The target is a cold-shock protein from Enterobacteriaceae.

Target sequence: MPGLIGYWKQFPTKDEYIKKHNMSKISCYSCGHEKFSDVGLIQVWDNHRRILCAKCKTTLFREED

Starting nanobody, numbered sequentially along the chain: QVQLQESGGGLVQPGGSLRLSCAASGSISDILDEGWYRQVPGKERELVATILFEGVTLFADSARGRFTISRGNAKNTVYLQMNNLKPEDTAVYYCWSLLWSNLREPTWGQGTQVTVSS

All structures and effects described here are computed rather than measured, with each outcome based on a model's assessment of the predicted interface.

The first candidate is D33Y/L98D/L103M. In the starting design, which serves as the parent, D33 of CDR1 forms a salt bridge with target R50, while L98 and L103 of CDR3 rest against target V39. The combination is predicted to destabilize the complex strongly and is dropped. No reliable binding geometry emerges. Losing the charge pair and placing a carboxylate beside valine are both plausible causes.

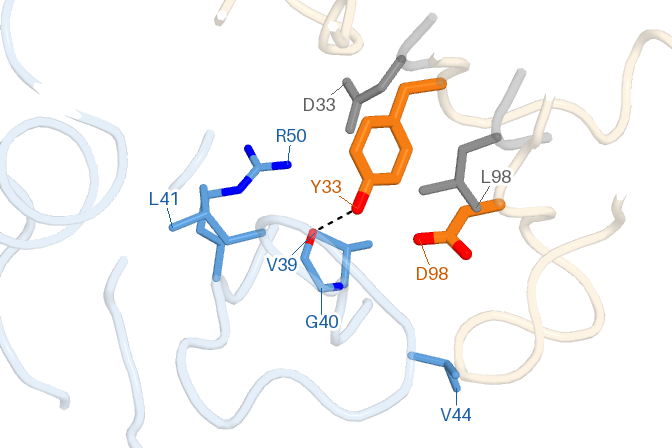
D33Y and L98D near target V39 and R50, with old side chains in gray, new ones in orange and target residues in blue. Throughout, dashed lines are the polar contacts of just the one model drawn; a bond that most other predictions lack is treated as absent in the text.

In L52M/E54Y/W100Q, the replaced binder residues are L52 and E54 of CDR2, which respectively touch and hydrogen-bond to target Y7, and W100 of CDR3, which covers target L52, A54 and K57. The set is computed to be highly unfavorable, and the parent stays. The binder's placement is uncertain. Removing the broad indole surface may matter, but its effect cannot be separated from the CDR2 changes.

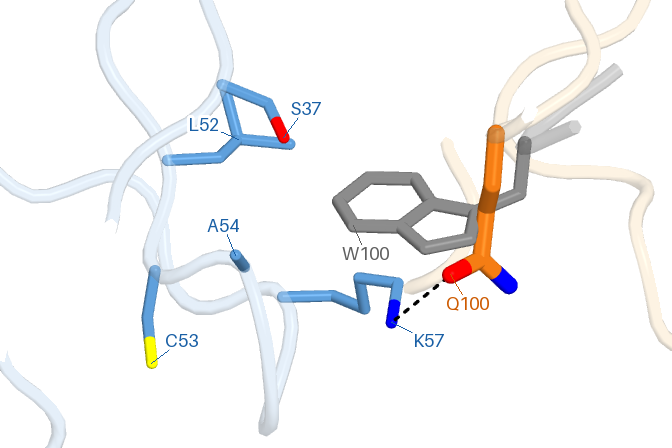
W100Q beside target L52, A54 and K57.

L58F/W100Y/R104W changes the same tryptophan, along with CDR2 residue L58, which contacts target L4 and Y7, and CDR3 residue R104, which pairs with target D38. A large destabilization is predicted, so the candidate is discarded. Its contacts cannot be assigned with confidence. Crowding at 58, a smaller ring at 100 or the missing salt bridge could each contribute.

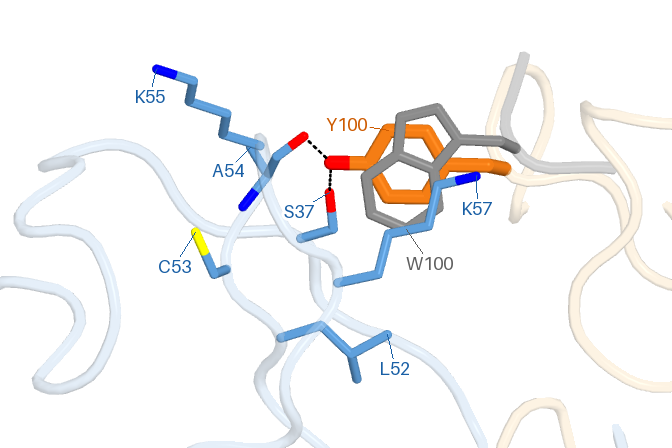
W100Y with target S37, L52, A54 and K57.

P106K replaces a CDR3 proline lying against target V44. Predicted stability is essentially unchanged, and proline is retained. The lysine only grazes target I42, Q43 and V44, suggesting that close packing at this position adds little.

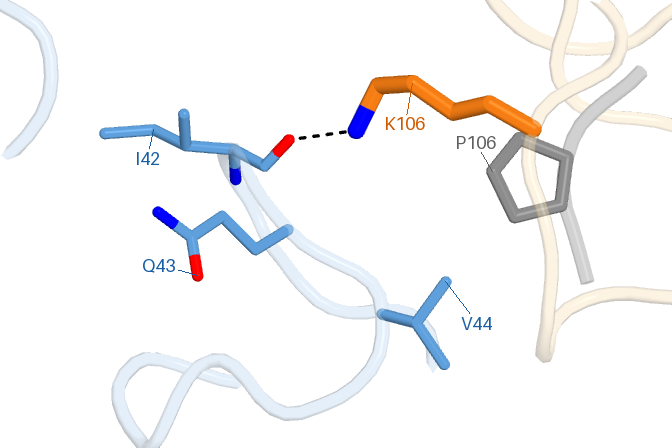
P106K near target I42, Q43 and V44.

V56A shortens a CDR2 side chain that contacts target Y7. The mutation is computed to be unfavorable and is not kept. Alanine still reaches Y7, and binder framework residue Y37 gains a hydrogen bond to target Q43. A lone methyl group probably covers the aromatic ring less well than valine does.

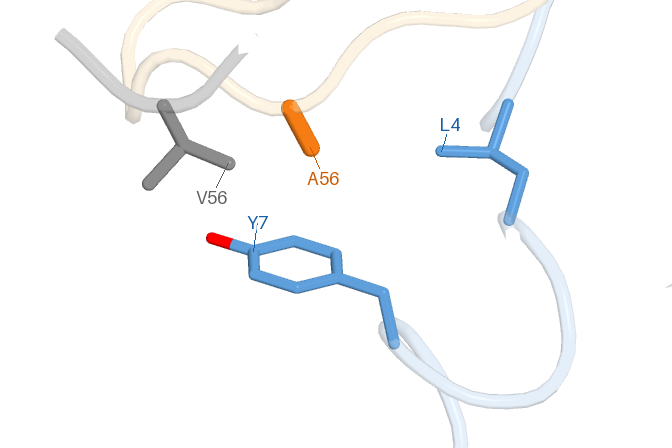
V56A beside target L4 and Y7.

L52Y/F53E/L103Y alters binder residues that touch target Y7, K57 and V39, respectively. Together the mutations are predicted to destabilize the complex severely, leaving the parent in place. The model offers no dependable arrangement. Although glutamate could in principle pair with K57, the tyrosines may be too bulky for the sites the leucines occupy.

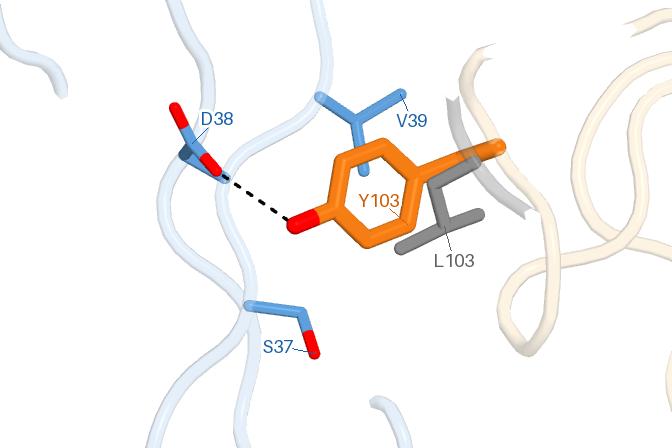
L103Y near target S37, D38 and V39.

L58I exchanges the leucine against target L4 and Y7 for its isomer. This is computed to be unfavorable, and leucine remains. The new contacts are uncertain, but because size and hydrophobicity hardly change, branching closer to the backbone is a likely source of the penalty.

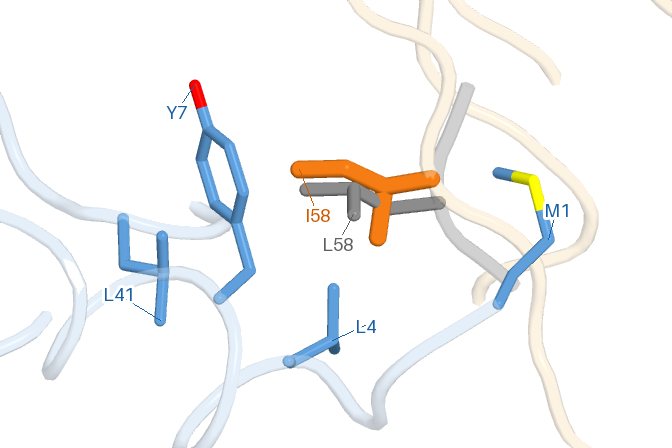
L58I with target M1, L4, Y7 and L41.

L32E puts an acid in place of the CDR1 leucine that meets target L52. The prediction is a strong destabilization, and the mutation is rejected. The complex cannot be modelled confidently. Burying a carboxylate against a leucine would strip away its water with little compensation, which may explain the result.

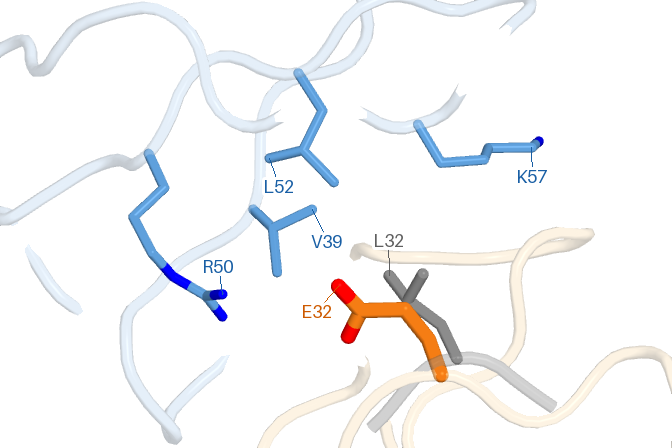
L32E near target V39, R50, L52 and K57.

S29G/L58I/L98Y replaces a CDR1 serine that brushes target K57, the leucine against target L4 and Y7, and a leucine against target V39. The combination is computed to be very unfavorable and is set aside. No trustworthy structure results. L58I carries a smaller penalty alone, so a more flexible CDR1 or added bulk at 98 probably deepens the loss.

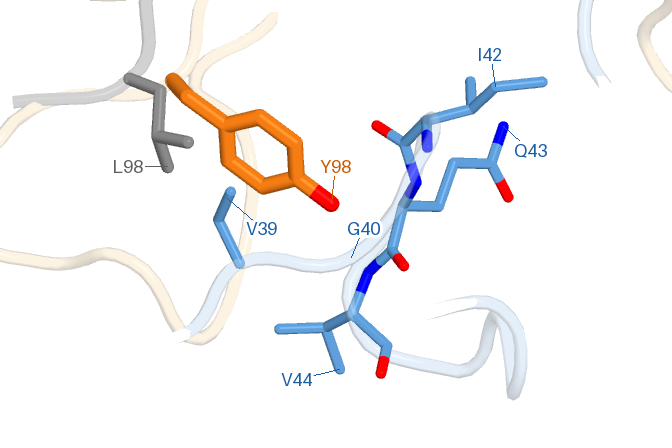
L98Y near target V39, G40, I42 and V44.

L32F/V56Y/E105I enlarges the residues facing target L52 and Y7 and replaces a CDR3 glutamate that skims target V44. The net computed effect is about neutral, so the parent is unchanged. F32 and Y56 keep the same partners, and I105 remains marginal. Binder Y37 trades its hydrogen bond to the backbone of target I42 for packing against that residue. Positions 32 and 56 appear to have room for rings, though opposing effects could be cancelling.

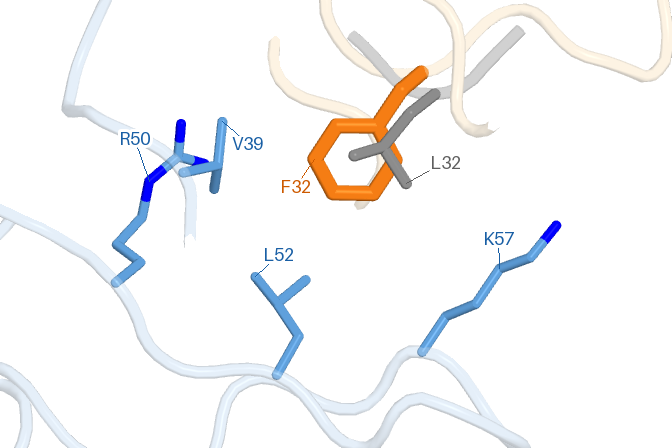
L32F beside target V39, R50, L52 and K57.

F53H substitutes histidine for the CDR2 phenylalanine that lies along target K57. The mutation is predicted to stabilize the complex, and this candidate becomes the parent. H53 contacts target L52 and hydrogen-bonds to the backbone of target K57, while binder E54 loses its hydrogen bond to target Y7. The imidazole likely suits this site because it keeps a flat packing surface and adds a polar interaction that a phenyl ring cannot make.

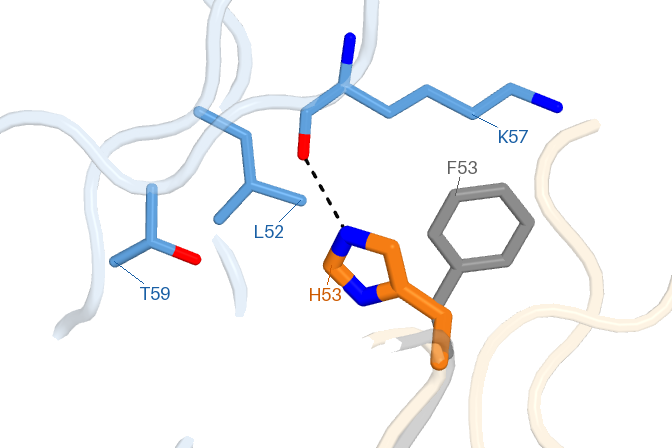
F53H with target L52, K57 and T59.

T50R introduces a long, basic side chain where a CDR2 threonine makes only glancing contact with target L4. It is computed to be strongly unfavorable, and threonine stays. The arginine lies against target I42 and hydrogen-bonds to the backbone of target L41 and I42, but it also approaches the target's own R50, and binder framework residue L47 loses contact with I42. Repulsion between the arginines and the lost packing probably outweigh the added hydrogen bonds.

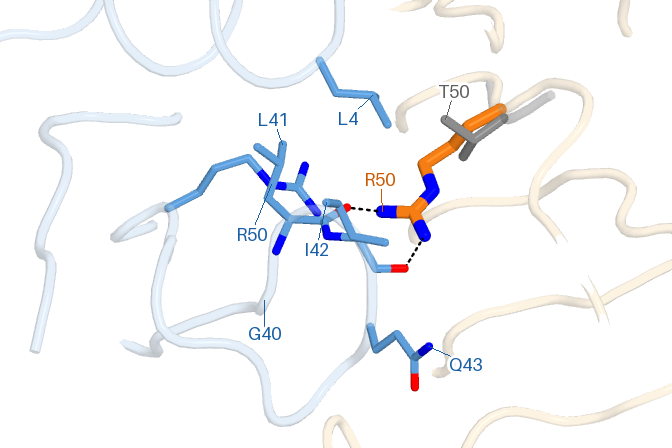
T50R near target L4, L41, I42 and R50.

H53N/E54D/L58I lies entirely within CDR2. In the parent, H53 engages target L52 and the K57 backbone, E54 hydrogen-bonds to target T59, and L58 meets target L4 and Y7. Destabilization is predicted, and none of the mutations is kept. N53 preserves the backbone bond but loses the packing on target L52, D54 bonds to Y7 instead of T59, and I58 retains only L4. Thinner packing is a reasonable explanation, although L58I, already unfavorable alone, could account for much of the effect.

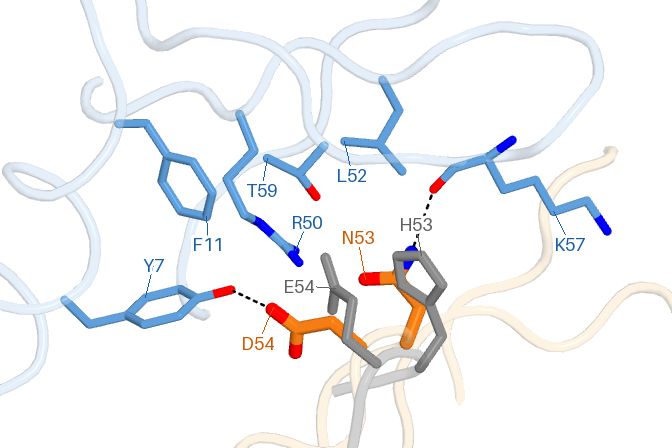
H53N and E54D with target Y7, L52, K57 and T59.

V56H/L58S/E105K replaces the valine on target Y7, the leucine on target L4 and Y7, and the glutamate at the edge of target V44. The set is computed to be favorable, and all three mutations join F53H in the new parent. H56 stays against Y7, S58 contacts target M1 and L4 and hydrogen-bonds to the backbone of target P2, and K105 has no lasting partner.

The surrounding interface also adjusts. The backbone of binder S29 gains a hydrogen bond to target K57, binder L47 shifts from target L4 to M1, and binder L52 reaches target L4. Binder L32 loses target V39, and binder Y37 loses its bond to the target I42 backbone. A small polar residue at 58 may let the target's N-terminus settle closer, but this candidate alone cannot apportion the gain.

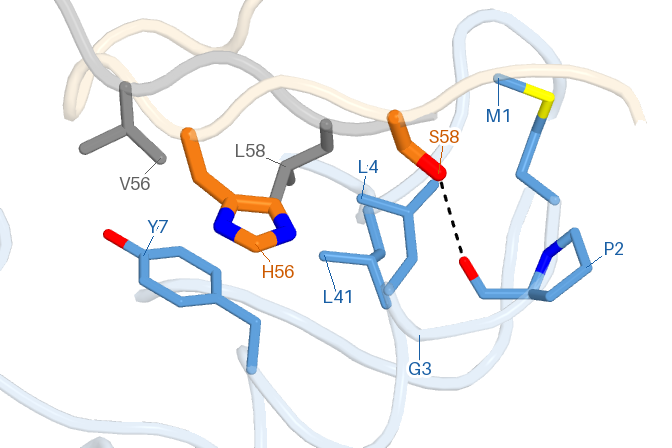
L58S and V56H beside target M1, P2, L4 and Y7.

L52G removes the binder side chain that now spans target L4 and Y7. This is predicted to destabilize the complex greatly, so leucine is retained. The binding mode is no longer well defined. Glycine would leave a gap in the hydrophobic contact and could also loosen CDR2.

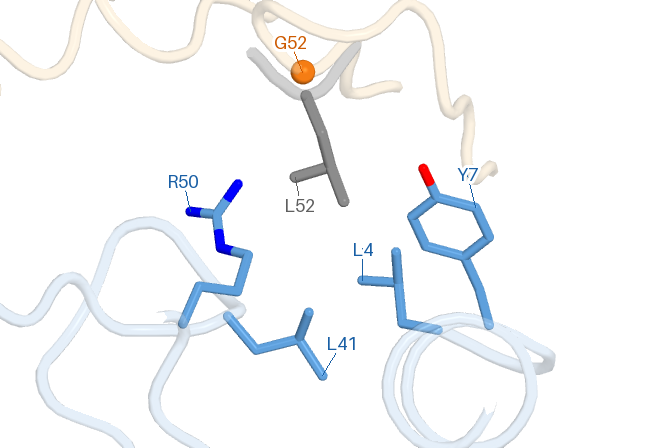
L52G laid onto the parent's pose, with target L4, Y7, L41 and R50.

S58L restores the original leucine in place of the serine that touches target M1 and L4 and bonds to the P2 backbone. The reversion is computed to be highly unfavorable, and serine stays. Leucine returns to target L4 and Y7, giving up M1 and P2. Binder Y37, L47 and H53 gain contacts with target Q43, I42 and L52, respectively, while binder S29, L47 and L52 lose theirs with target K57, M1 and L4. This single change shows that S58 matters in the current parent, probably because its small size and hydroxyl group together accommodate the target's N-terminus.

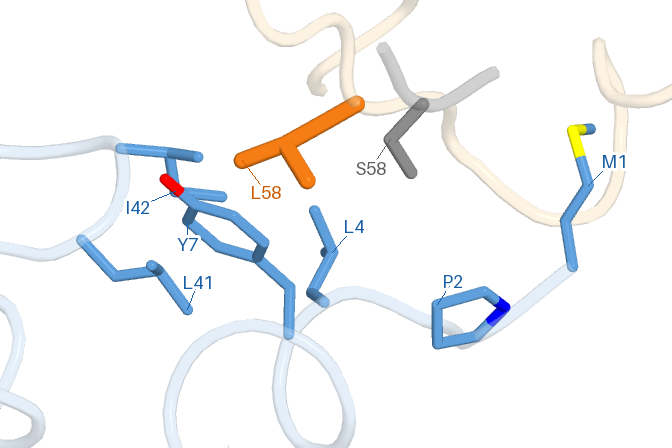
S58L with target M1, P2, L4 and Y7.

E54K reverses the charge of a binder residue that now rests against target Y7, F11 and T59, hydrogen-bonds to T59 and forms a salt bridge with target R50. A severe destabilization is predicted, and the parent is kept. The lysine's contacts cannot be resolved reliably. Turning an attraction to R50 into a repulsion is the likeliest cause.

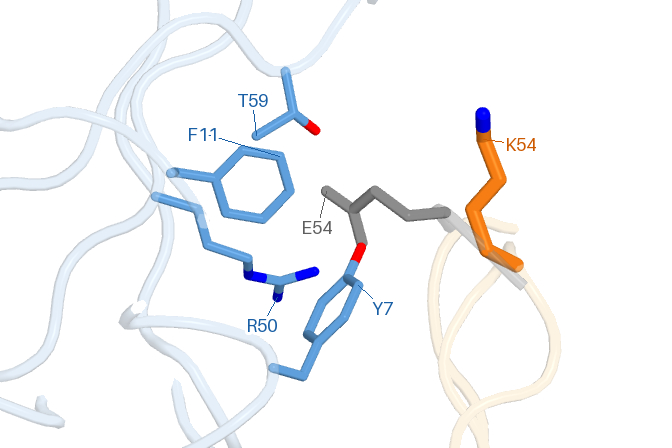
E54K near target Y7, F11, R50 and T59.

F59N replaces a CDR2 phenylalanine that only brushes target M1 and P2 in this parent. Computed stability hardly moves, and the mutation is not adopted. Asparagine makes no persistent contact with the target, while binder T50 comes to rest against target L4. The ring at 59 seems to contribute little in this arrangement.

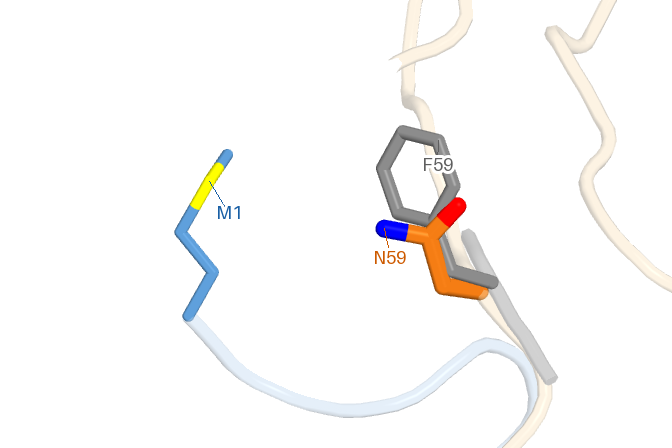
F59N near target M1.

S29R lengthens the CDR1 residue whose backbone hydrogen-bonds to target K57. The mutation is predicted to be roughly neutral, so serine remains. Arginine keeps the same bond. Because the interaction uses the binder's main chain, the side chain probably has little influence on it.

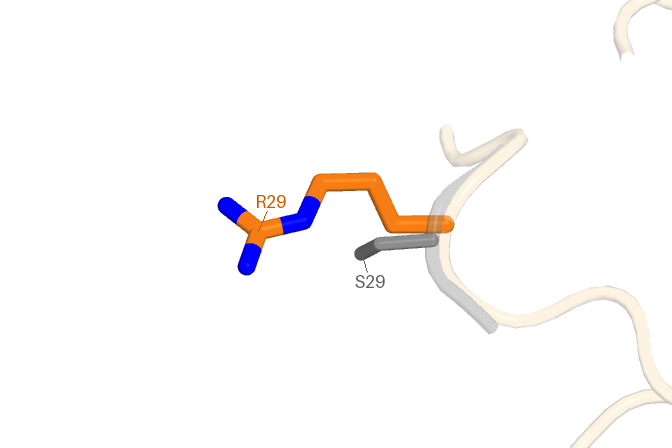
S29R, with no target residue close enough to be drawn.

The best design carries F53H/V56H/L58S/E105K. Its complex is predicted to be far more stable than that of the starting nanobody, and its interface is modelled with moderate confidence.

Final sequence: QVQLQESGGGLVQPGGSLRLSCAASGSISDILDEGWYRQVPGKERELVATILHEGHTSFADSARGRFTISRGNAKNTVYLQMNNLKPEDTAVYYCWSLLWSNLRKPTWGQGTQVTVSS

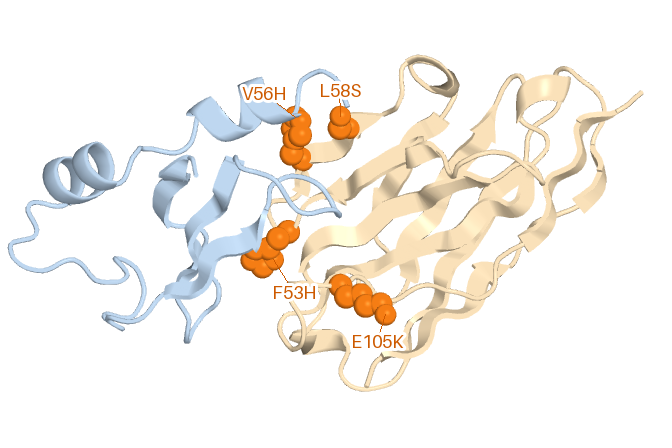
The whole final complex, with the target in pale blue, the binder in pale orange and the side chains that differ from the start as orange spheres.

The predictions favor a binder whose CDR2 combines hydrophobic packing with well-placed polar groups. They favor leucine at 52 against target L4 and Y7, histidine at 53 to reach the target K57 backbone, and glutamate at 54 to engage target R50 and T59. Position 56 appears to need more bulk than alanine against target Y7, while at 58 serine, bonded to the target P2 backbone, is strongly preferred to leucine in the final setting.

Outside CDR2, the favored design keeps a hydrophobic residue at 32, D33 paired with target R50, W100 across target S37, L52, A54 and K57, and L103 against target V39. Support for the last three is less direct, since they are changed only in combinations. Binder positions 29, 59, 105 and 106 appear more tolerant. The predictions argue against an acid at 32, positive charge at 50 or 54 near target R50, removal of side-chain bulk at 52 or 56, and leucine or isoleucine in place of serine at 58.